# A nanobody at a helix end of a nitrate transporter ATPase

A cysteine at the end of a helix, flanked by an isoleucine and a histidine, marks the site considered here. The target is the ATPase component (subunits C and D) of a bacterial nitrate ABC transporter, possibly just one domain of it, and the binder is a nanobody of 114 residues. All structures and binding outcomes here are computed, not measured.

Target sequence: MSSFVEIKGIEKEFNLQDGNKNIVLKEINLDIKQGDFISLIGHSGCGKSTLLNIVAGLEKPTEGSVKVDGQLVKQPFRDRMVVFQNYSLLPWLTAWENIALFVNKAMPRKSTHERNQIIASHLEMVGLKDAANKKPSQLSGGMKQRVALARALAIQPKLLLLDEPFGALDALTRGSLQIELMRICNICHITTIMVTHDIDEALLLSDQVVMLNNGPAATIGQVLDVPLEHPRSIDMMNDPKYHVLRHEMMQFLQNQERAKYSQV

Starting nanobody: QVQLVESGGGLVQAEGSLRLSCLVSGDYGTIFAEGWYRQAPGKQREFVARILVGGGTGYADSVRGRFTISKDNSKKTLYLQMGSLQPEDTAVYYCRLDSSGIYWGQGTQVTVSS

The predicted pose of the binder on its target:
């Protein structure tokens, strides 16, 4: 029985000047169930974003393949939507128009009324019903991220890909958006892969945490199941399982740091 | 005031089929998603299938290819067509509506005999 997302034998090299090669990823294998939330964790430069981009179809692997819902990934497609840290909103378009651009292209056979209902529903889902006519310059960082999330979800992708989605936000705003993301993923039951460096964020949101070894030629170091009950909150810190999981993740990262310094 | 009423459960032999219905009524506001969940004896409630406001469907891996979710907006009814049923599918099946709130039906028993 095939998994919803199948990452098989992924290897990625980049050519450097004068024919040298930089092997970023080696022998990456990972199966993801539909509806699961997966975090990719590792030190800066270990290839987390490269793997995310390969899954998105934005980057071609040197070896191996990715399948989503039985379909081979060869190029970007609306089935796999990426939300970046920098929001990527078009600054001359309102929140509504940013979402409408994607919905109108993805759903040309739906009526204008149906498309407008989809846009309105997704703005309401992220709590921005009253901000529909504001342009990005009129939105807080948190509001911009909510628009970017609504835009990605409104075209109903099979896979949501998040690249450091909360990294530019203050702690209070980040916490609020993390809880909102959890709610939205539960409503949509959407398979999600998130790149993050934040251990507590990964434990808050994820069903599994995939920890990558340091590069070059990064491999999967450890896959950690996160059996904390939903809905999760800061109260999970009272669960002994949280501290065991957090310690394991910290220990992995510390061991990677020691390995980095012993590479002389 | 929002009500979800499931029907269509029952006893069926392995490899059989059933169709579940969920009639939705009341003032539920903006719909984000509608879905089916199930709970087997001694187990936690688990996701089965859902349909999003724009029509996109999603299925648990255990039922993908065997179950089909659909809805009829004119009848305000959500359906789950279950085929190739196995004893492991035995559970209480719940309808769920995600809108401004989360609403659950009372559940309908599905029993698959070996």
């Amino acid at each position: 029985m095939s998994s919803f997302v199948e990452i098989k034998g992924i290897e990625k090299e980049f050519n450097l000047q004068d024919g040298n090669k930089n092997i970023v990823l080696k022998e990456i294998n990972l199966d993801i169930k539909q509806g699961d939330f997966i975090s990719l964790i590792g030190h800066s430069g270990c290839g987390k974003s490269t793997l995310l981009n390969i899954v998105a179809g934005l980057e071609k692997p040197t070896e191996g393949s990715v399948k989503v819902d039985g379909q081979l990934v060869k190029q970007p497609f609306r089935d796999r939507m990426v939300v970046f840290q920098n929001y990527s909103l078009l600054p001359w378009l309102t929140a509504w128009e940013n979402i409408a651009l994607f919905v109108n292209k993805a759903m040309p056979r739906k009526s204008t009324h149906e498309r407008n209902q989809i846009i309105a529903s997704h703005l309401e889902m992220v709590g921005l019903k009253d901000a529909a006519n504001k342009k990005p310059s009129q939105l807080s960082g948190g509001m911009k991220q909510r628009v970017a999330l609504a835009r990605a979800l409104a075209i109903q992708p099979k896979l949501l890909l998040l690249d450091e989605p909360f990294g530019a936000l203050d702690a209070l705003t980040r916490g609020s958006l993390q809880i909102e993301l959890m709610r939205i993923c539960n409503i949509c039951h959407i398979t999600t892969i998130m790149v993050t460096h934040d251990i507590d964020e990964a434990l808050l949101l994820s069903d599994q945490v995939v920890m990558l070894n340091n590069g070059p030629a990064a491999t999967i170091g450890q896959v950690l199941d996160v059996p904390l009950e939903h809905p999760r909150s800061i109260d999970m810190m009272n669960d002994p399982k949280y501290h065991v999981l957090r310690h394991e993740m910290m220990q992995f990262l510390q061991n990677q740091e020691r390995a980095k310094y012993s590479q002389v | 005031q929002v009500q979800l009423v499931e029907s269509g459960g029952g006893l069926v032999q392995a490899e059989g089929s059933l169709r579940l219905s969920c009639l939705v009524s009341g003032d539920y506001g903006t719909i984000f998603a509608e879905g089916w969940y199930r709970q087997a004896p001694g187990k936690q409630r688990e996701f089965v299938a859902r349909i999003l406001v724009g029509g996109g469907t999603g299925y648990a891996d255990s039922v993908r290819g065997r179950f089909t979710i659909s809805k009829d907006n004119s009848k305000k009814t959500l359906y789950l067509q279950m085929g190739s049923l196995q004893p492991e599918d035995t559970a209480v099946y719940y309808c769920r509506l995600d809108s401004s709130g989360i609403y659950w039906g009372q559940g309908t028993q599905v029993t698959v005999s070996s």

Numbering runs sequentially along each chain and follows no antibody scheme.

The cysteine is the target's C188. In the starting model, the binder's R50 lies against it and hydrogen-bonds to its backbone, while the binder's L52 touches both C188 and Q156. From CDR1, F32 rests on the target's S121, E124, M125 and I187. From CDR3, R96 hydrogen-bonds to the target's N186, and D98 meets I187. Each design is made from the current lead, initially this nanobody, and compared with it.

## The margins of the interface

With E34→M in CDR1 and G58→A in CDR2, the binder is predicted to hold the target more firmly. Binder position 34 has no lasting target contact as either residue. G58 only grazes the target's Q34, and alanine adds an equally faint touch on H189. Removing a charge may suit the nanobody's own fold, or a methyl group may steady CDR2, but the two effects cannot be separated. Both changes are carried forward.

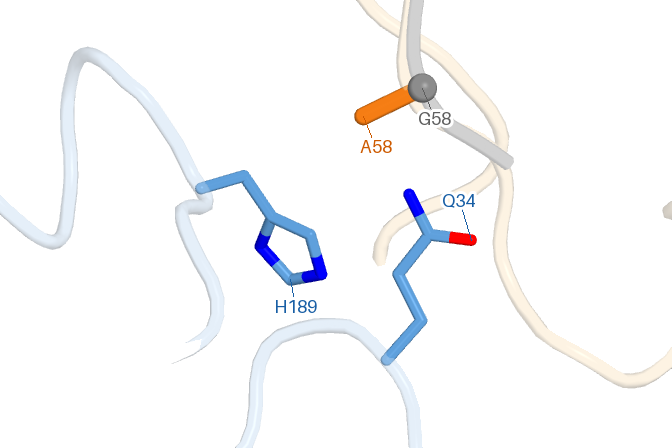
G58→A beside the target's Q34 and H189, with the old side chain in gray, the new one in orange and target residues in blue. These views use one predicted model apiece and draw its polar contacts as dashes; the text goes by what most predictions agree on, which may be fewer bonds.

Against the current lead, I102→E in CDR3 likely wins on predicted binding. Neither residue makes steady contact with the target, and the differences appear elsewhere. The binder's F32 leaves E124 and gains H122 and C188, while the backbone of its G54 gains a hydrogen bond to the target's Q156. The effect seems indirect, and the contacts do not reveal how it arises. This design becomes the current lead.

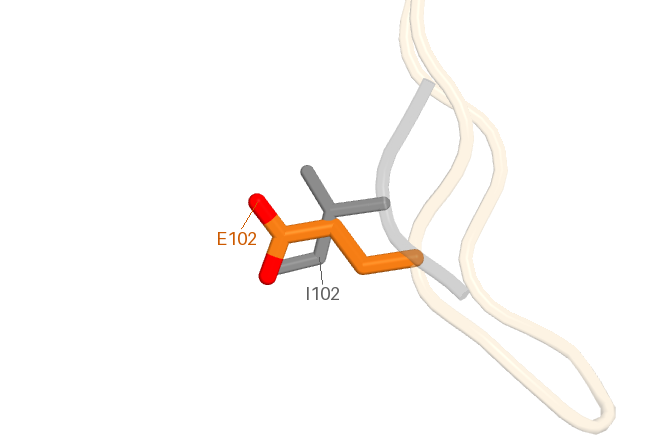
I102→E, with no target residue close enough to be drawn.

## The helical face around S121 and I187

With I31→Y in CDR1 and R96→Y in CDR3, affinity is expected to decrease. I31 only brushes the target's S121, whereas Y31 forms a backbone hydrogen bond to it. Y96 gives up the arginine's hydrogen bond to N186, instead lying against I187 and bonding to its backbone. The binder's A33 and Y37 also gain contacts at this helix end, but F32 loses S121 and I187, and G54 loses its bond to Q156. The new contacts may not repay the disturbance to F32, though neither tyrosine can be blamed alone. Both are dropped.

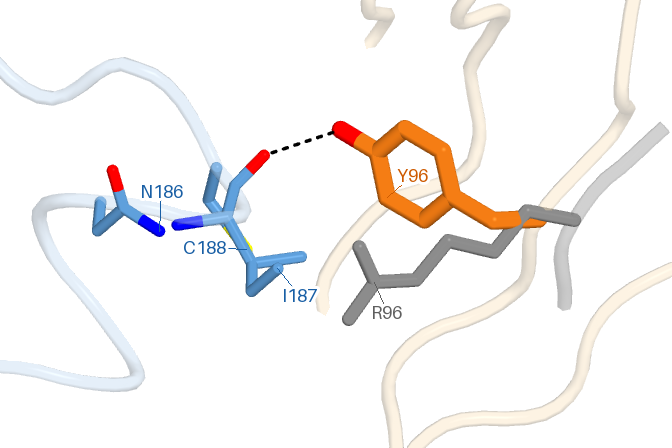
R96→Y with the target's N186, I187 and C188.

When CDR1 takes T30→A and F32→V, predicted binding goes down. Alanine keeps the threonine's contact with the target's S121. Valine still meets S121, M125 and I187 but no longer reaches H122 or C188, and the binder's I31 gains a backbone bond to S121. A phenyl ring can bridge neighbouring helices more fully than a short branched side chain, which offers a plausible explanation, although T30→A may contribute too. The current lead stands.

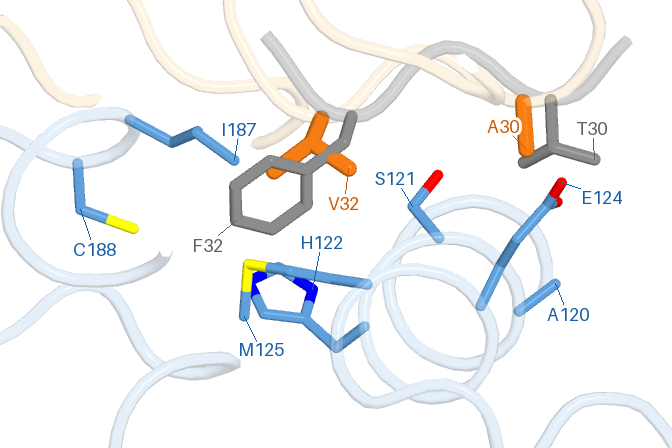
F32→V and T30→A among the target's A120, S121, H122, E124, M125, I187 and C188.

The D98→N variant in CDR3 has higher predicted affinity than the current lead. Both side chains rest on the target's I187. Nearby, the binder's R96 gains contact with I187 and its L52 with C188, while hydrogen bonds from G54 to Q156 and from R64 to the target's Q34 disappear. Asparagine is nearly the same shape as aspartate but uncharged, so it probably costs less to shield from water against a hydrocarbon side chain. The change joins the current lead.

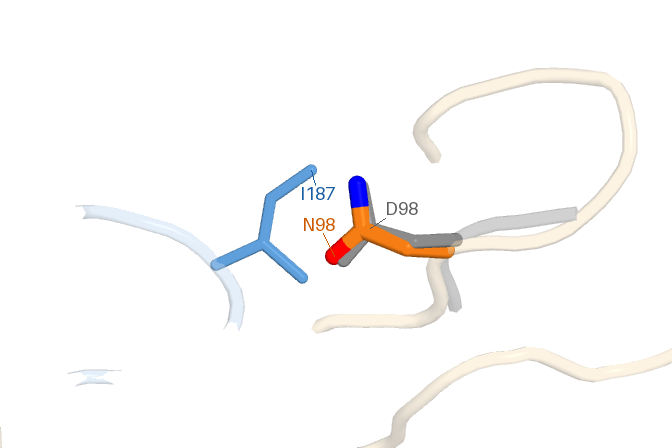
D98→N against the target's I187.

## The helix end and its neighbours, Q156 and E124

Within the binder's CDR2, L52→F greatly decreases predicted affinity. Phenylalanine touches the target's Q156 and C188, just as leucine does. However, the binder's R50 no longer lies against C188, and the return of the bond from R64 to the target's Q34 does not compensate. The broad, rigid ring may crowd a space that leucine shares comfortably with the arginine. Leucine stays.

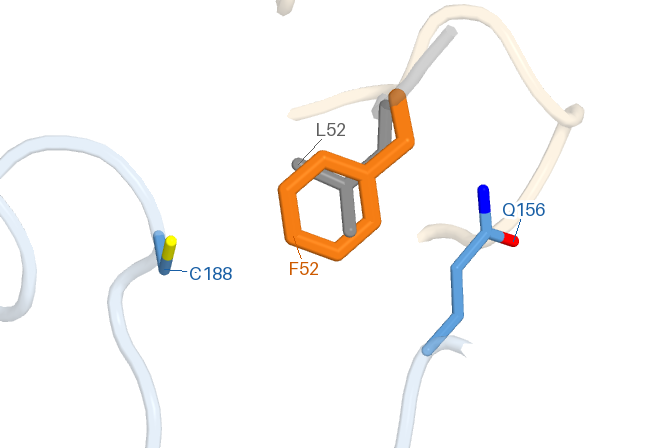
L52→F with the target's Q156 and C188.

With R96→Q and S100→V in CDR3, the modelled binder holds the target far less firmly. R96 bonds to the target's N186 and lies along I187, but the shorter glutamine keeps no steady contact. Valine turns serine's glancing touch on the target's E124 into a closer one. The binder's R64 also trades its salt bridge with D69 for a hydrogen bond to the target's Q34. The lost reach at position 96 is the natural suspect, though this pair alone cannot establish it. Neither change is kept.

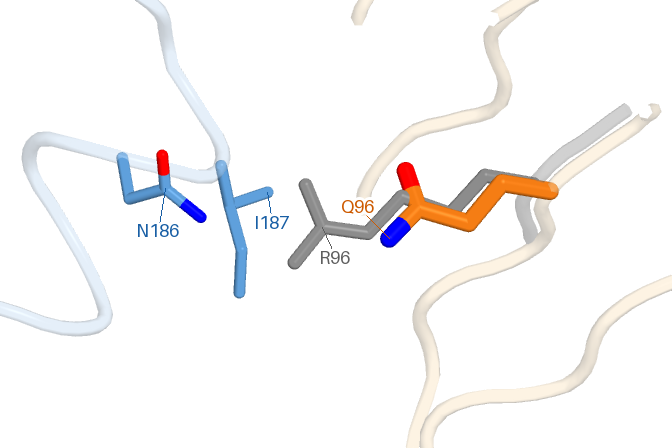
R96→Q with the target's N186 and I187.

Against the current lead, L52→T likely loses on predicted binding, and by a wide margin. Threonine hydrogen-bonds to the target's Q156 but gives up leucine's close fit against Q156 and C188. A bond to a glutamine that water could also satisfy is probably poor payment for that nonpolar contact. Taken with the phenylalanine result, this suggests that position 52 needs both the size and the shape of leucine, which is retained.

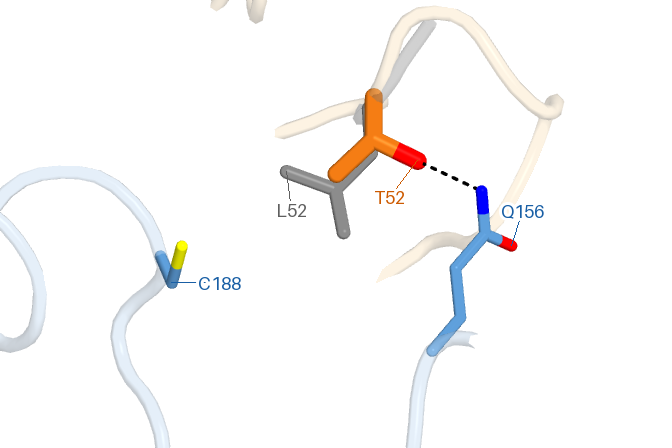
L52→T with the target's Q156 and C188.

After G54→A in CDR2, predicted affinity stays about where it is. Alanine preserves glycine's backbone hydrogen bond to the target's K110 and adds contact with M107, I118 and Q156. The backbones of binder residues 54 and 55 both gain bonds to Q156, while R64 again exchanges D69 for the target's Q34. There is evidently room for a methyl group, but the added contacts bring no clear benefit, perhaps because they are offset by the lost salt bridge or by loop strain. The current lead keeps its glycine.

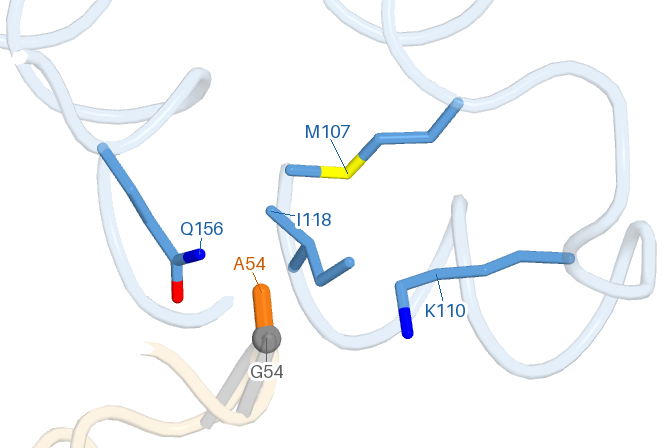
G54→A among the target's M107, K110, I118 and Q156.

With S100→V alone, computed binding stays roughly level. Valine sits against the target's E124, which serine only skims, but a nonpolar group probably gains little beside a charged residue. The change is not adopted. It does clarify the earlier pair: since valine is tolerated on this same lead, R96→Q probably accounts for that large predicted loss.

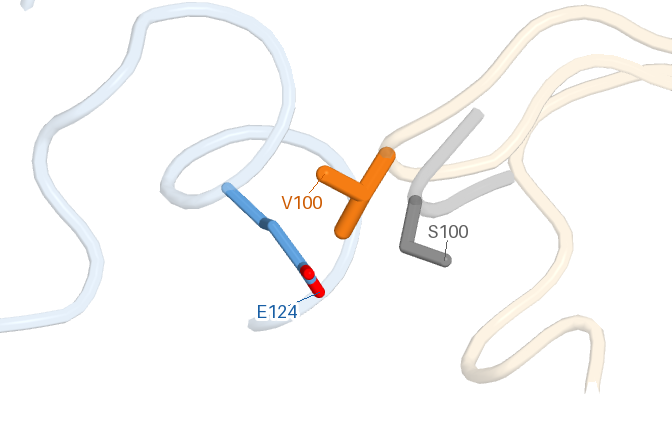
S100→V beside the target's E124.

## The C188 backbone and the H189 loop

The R50→D variant in CDR2 has far lower predicted affinity than the current lead. Arginine lies against the target's C188 and hydrogen-bonds to its backbone. With aspartate, the model finds no reliable placement for the binder, so new contacts cannot be described. The carboxyl end of a helix presents carbonyl oxygens that welcome a positively charged donor, and a short, negative side chain would be expected to suit them poorly. The change is discarded.

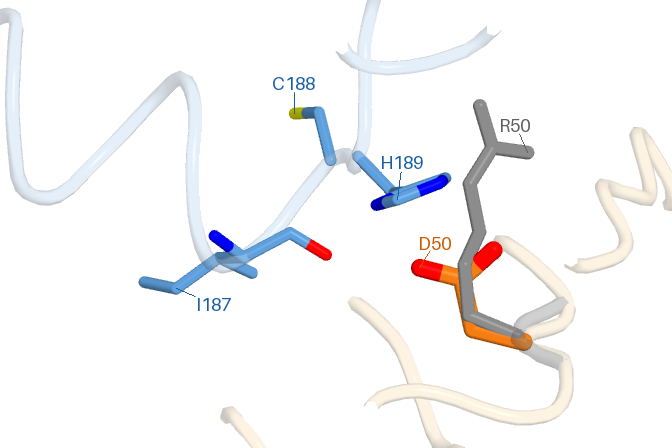
R50→D, with the variant laid onto the earlier design's pose, beside the target's I187, C188 and H189.

In the binder's CDR2, A58→Y sharply decreases predicted affinity. Tyrosine presses against the target's Q34 and H189, which alanine only grazes, and the binder's R64 loses its salt bridge with D69. That bridge also disappears with G54→A at no evident cost, so its loss is unlikely to be the whole explanation. More plausibly, the ring is too bulky for the gap and shifts this edge of the binder. Alanine remains.

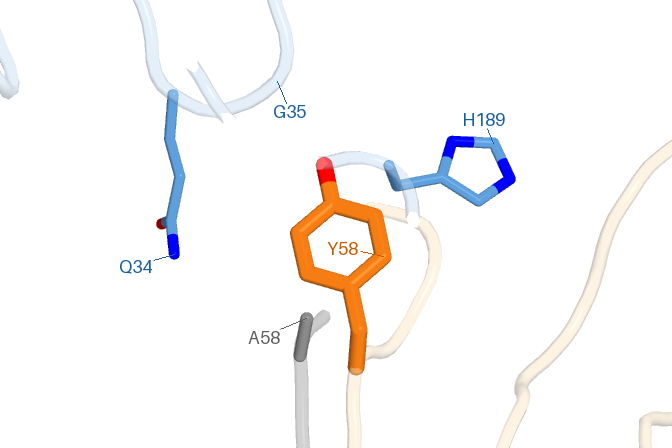
A58→Y with the target's Q34, G35 and H189.

With R50→F, the binder is expected to hold the target much less firmly. Once again no dependable arrangement of the two proteins emerges. Phenylalanine offers ample nonpolar surface but cannot donate the hydrogen bond that arginine makes to the target's C188 backbone. Bulk alone therefore seems insufficient, and the change is set aside.

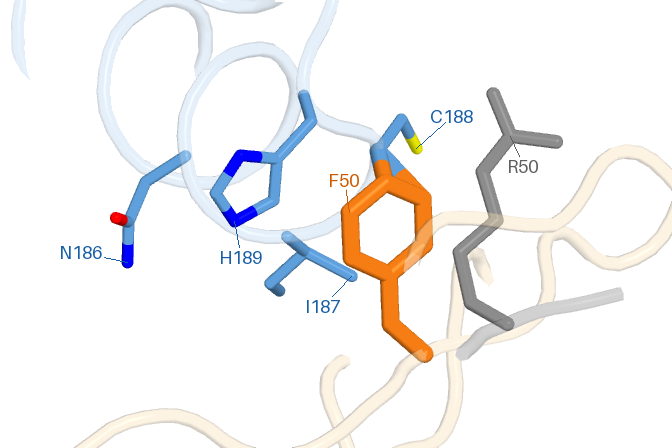
R50→F with the target's N186, I187, C188 and H189.

Against the current lead, R50→G likely loses heavily on predicted binding. The contacts from position 50 to the target's C188 vanish, and the binder settles in a different orientation, with G50 only just reaching the target's W92. An acid, an aromatic ring and the absence of a side chain all fare badly here, which suggests that arginine's long reach and hydrogen bonding fix the binder at this helix end. R50 is retained.

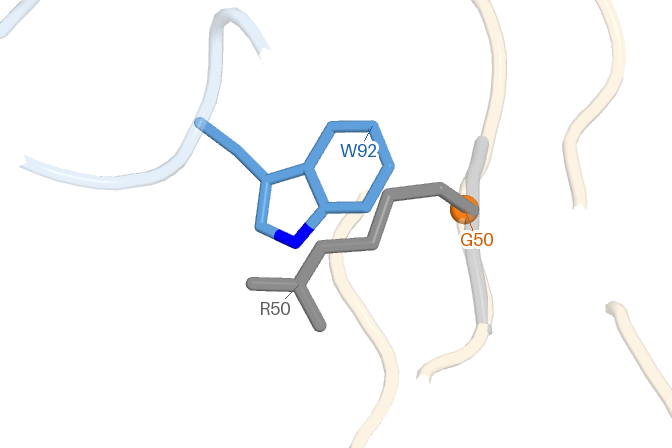
R50→G, with the old binder laid onto the new pose, near the target's W92.

## The whole interface

The best design overall is the one produced by D98→N, which also carries E34→M, G58→A and I102→E. It is predicted to bind far better than the starting nanobody, with a well-defined modelled interface.

Final nanobody: QVQLVESGGGLVQAEGSLRLSCLVSGDYGTIFAMGWYRQAPGKQREFVARILVGGGTAYADSVRGRFTISKDNSKKTLYLQMGSLQPEDTAVYYCRLNSSGEYWGQGTQVTVSS

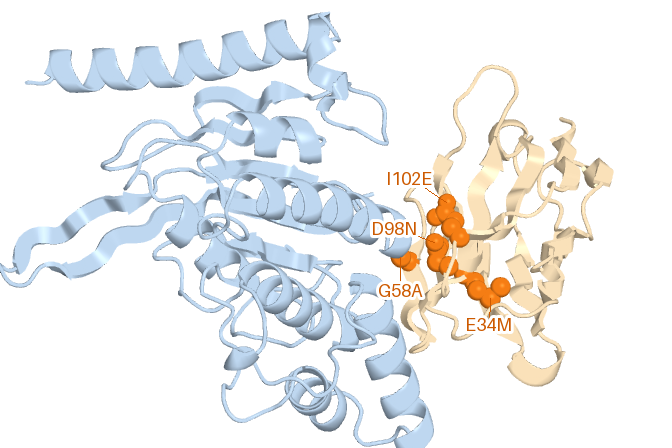
The final complex, with the target in pale blue, the binder in pale orange and side chains that differ from the start as orange spheres.

The predictions favor a binder built around the target's N186, I187 and C188. They call for arginine at binder position 50 to reach the C188 backbone, and leucine at 52 to fit against C188 and Q156. With less certainty, because the changes come in pairs, they favor arginine at 96 for N186 and I187, and a broad nonpolar ring at 32 to span S121, H122, M125, I187 and C188.

Around this core, they prefer a neutral amide to an acid at position 98 and a small residue at 58. Glutamate at 102 helps without touching the target, and methionine at 34 is supported only together with alanine at 58. Alanine at 54 and valine at 100 are tolerated but offer no clear gain.

The changes to avoid, on these predictions, are replacing either arginine, making position 52 bulkier or smaller and polar, and forcing a large ring into position 58. Added contacts at the margins are a poor guide to predicted affinity, and the fit at the helix end appears to matter more.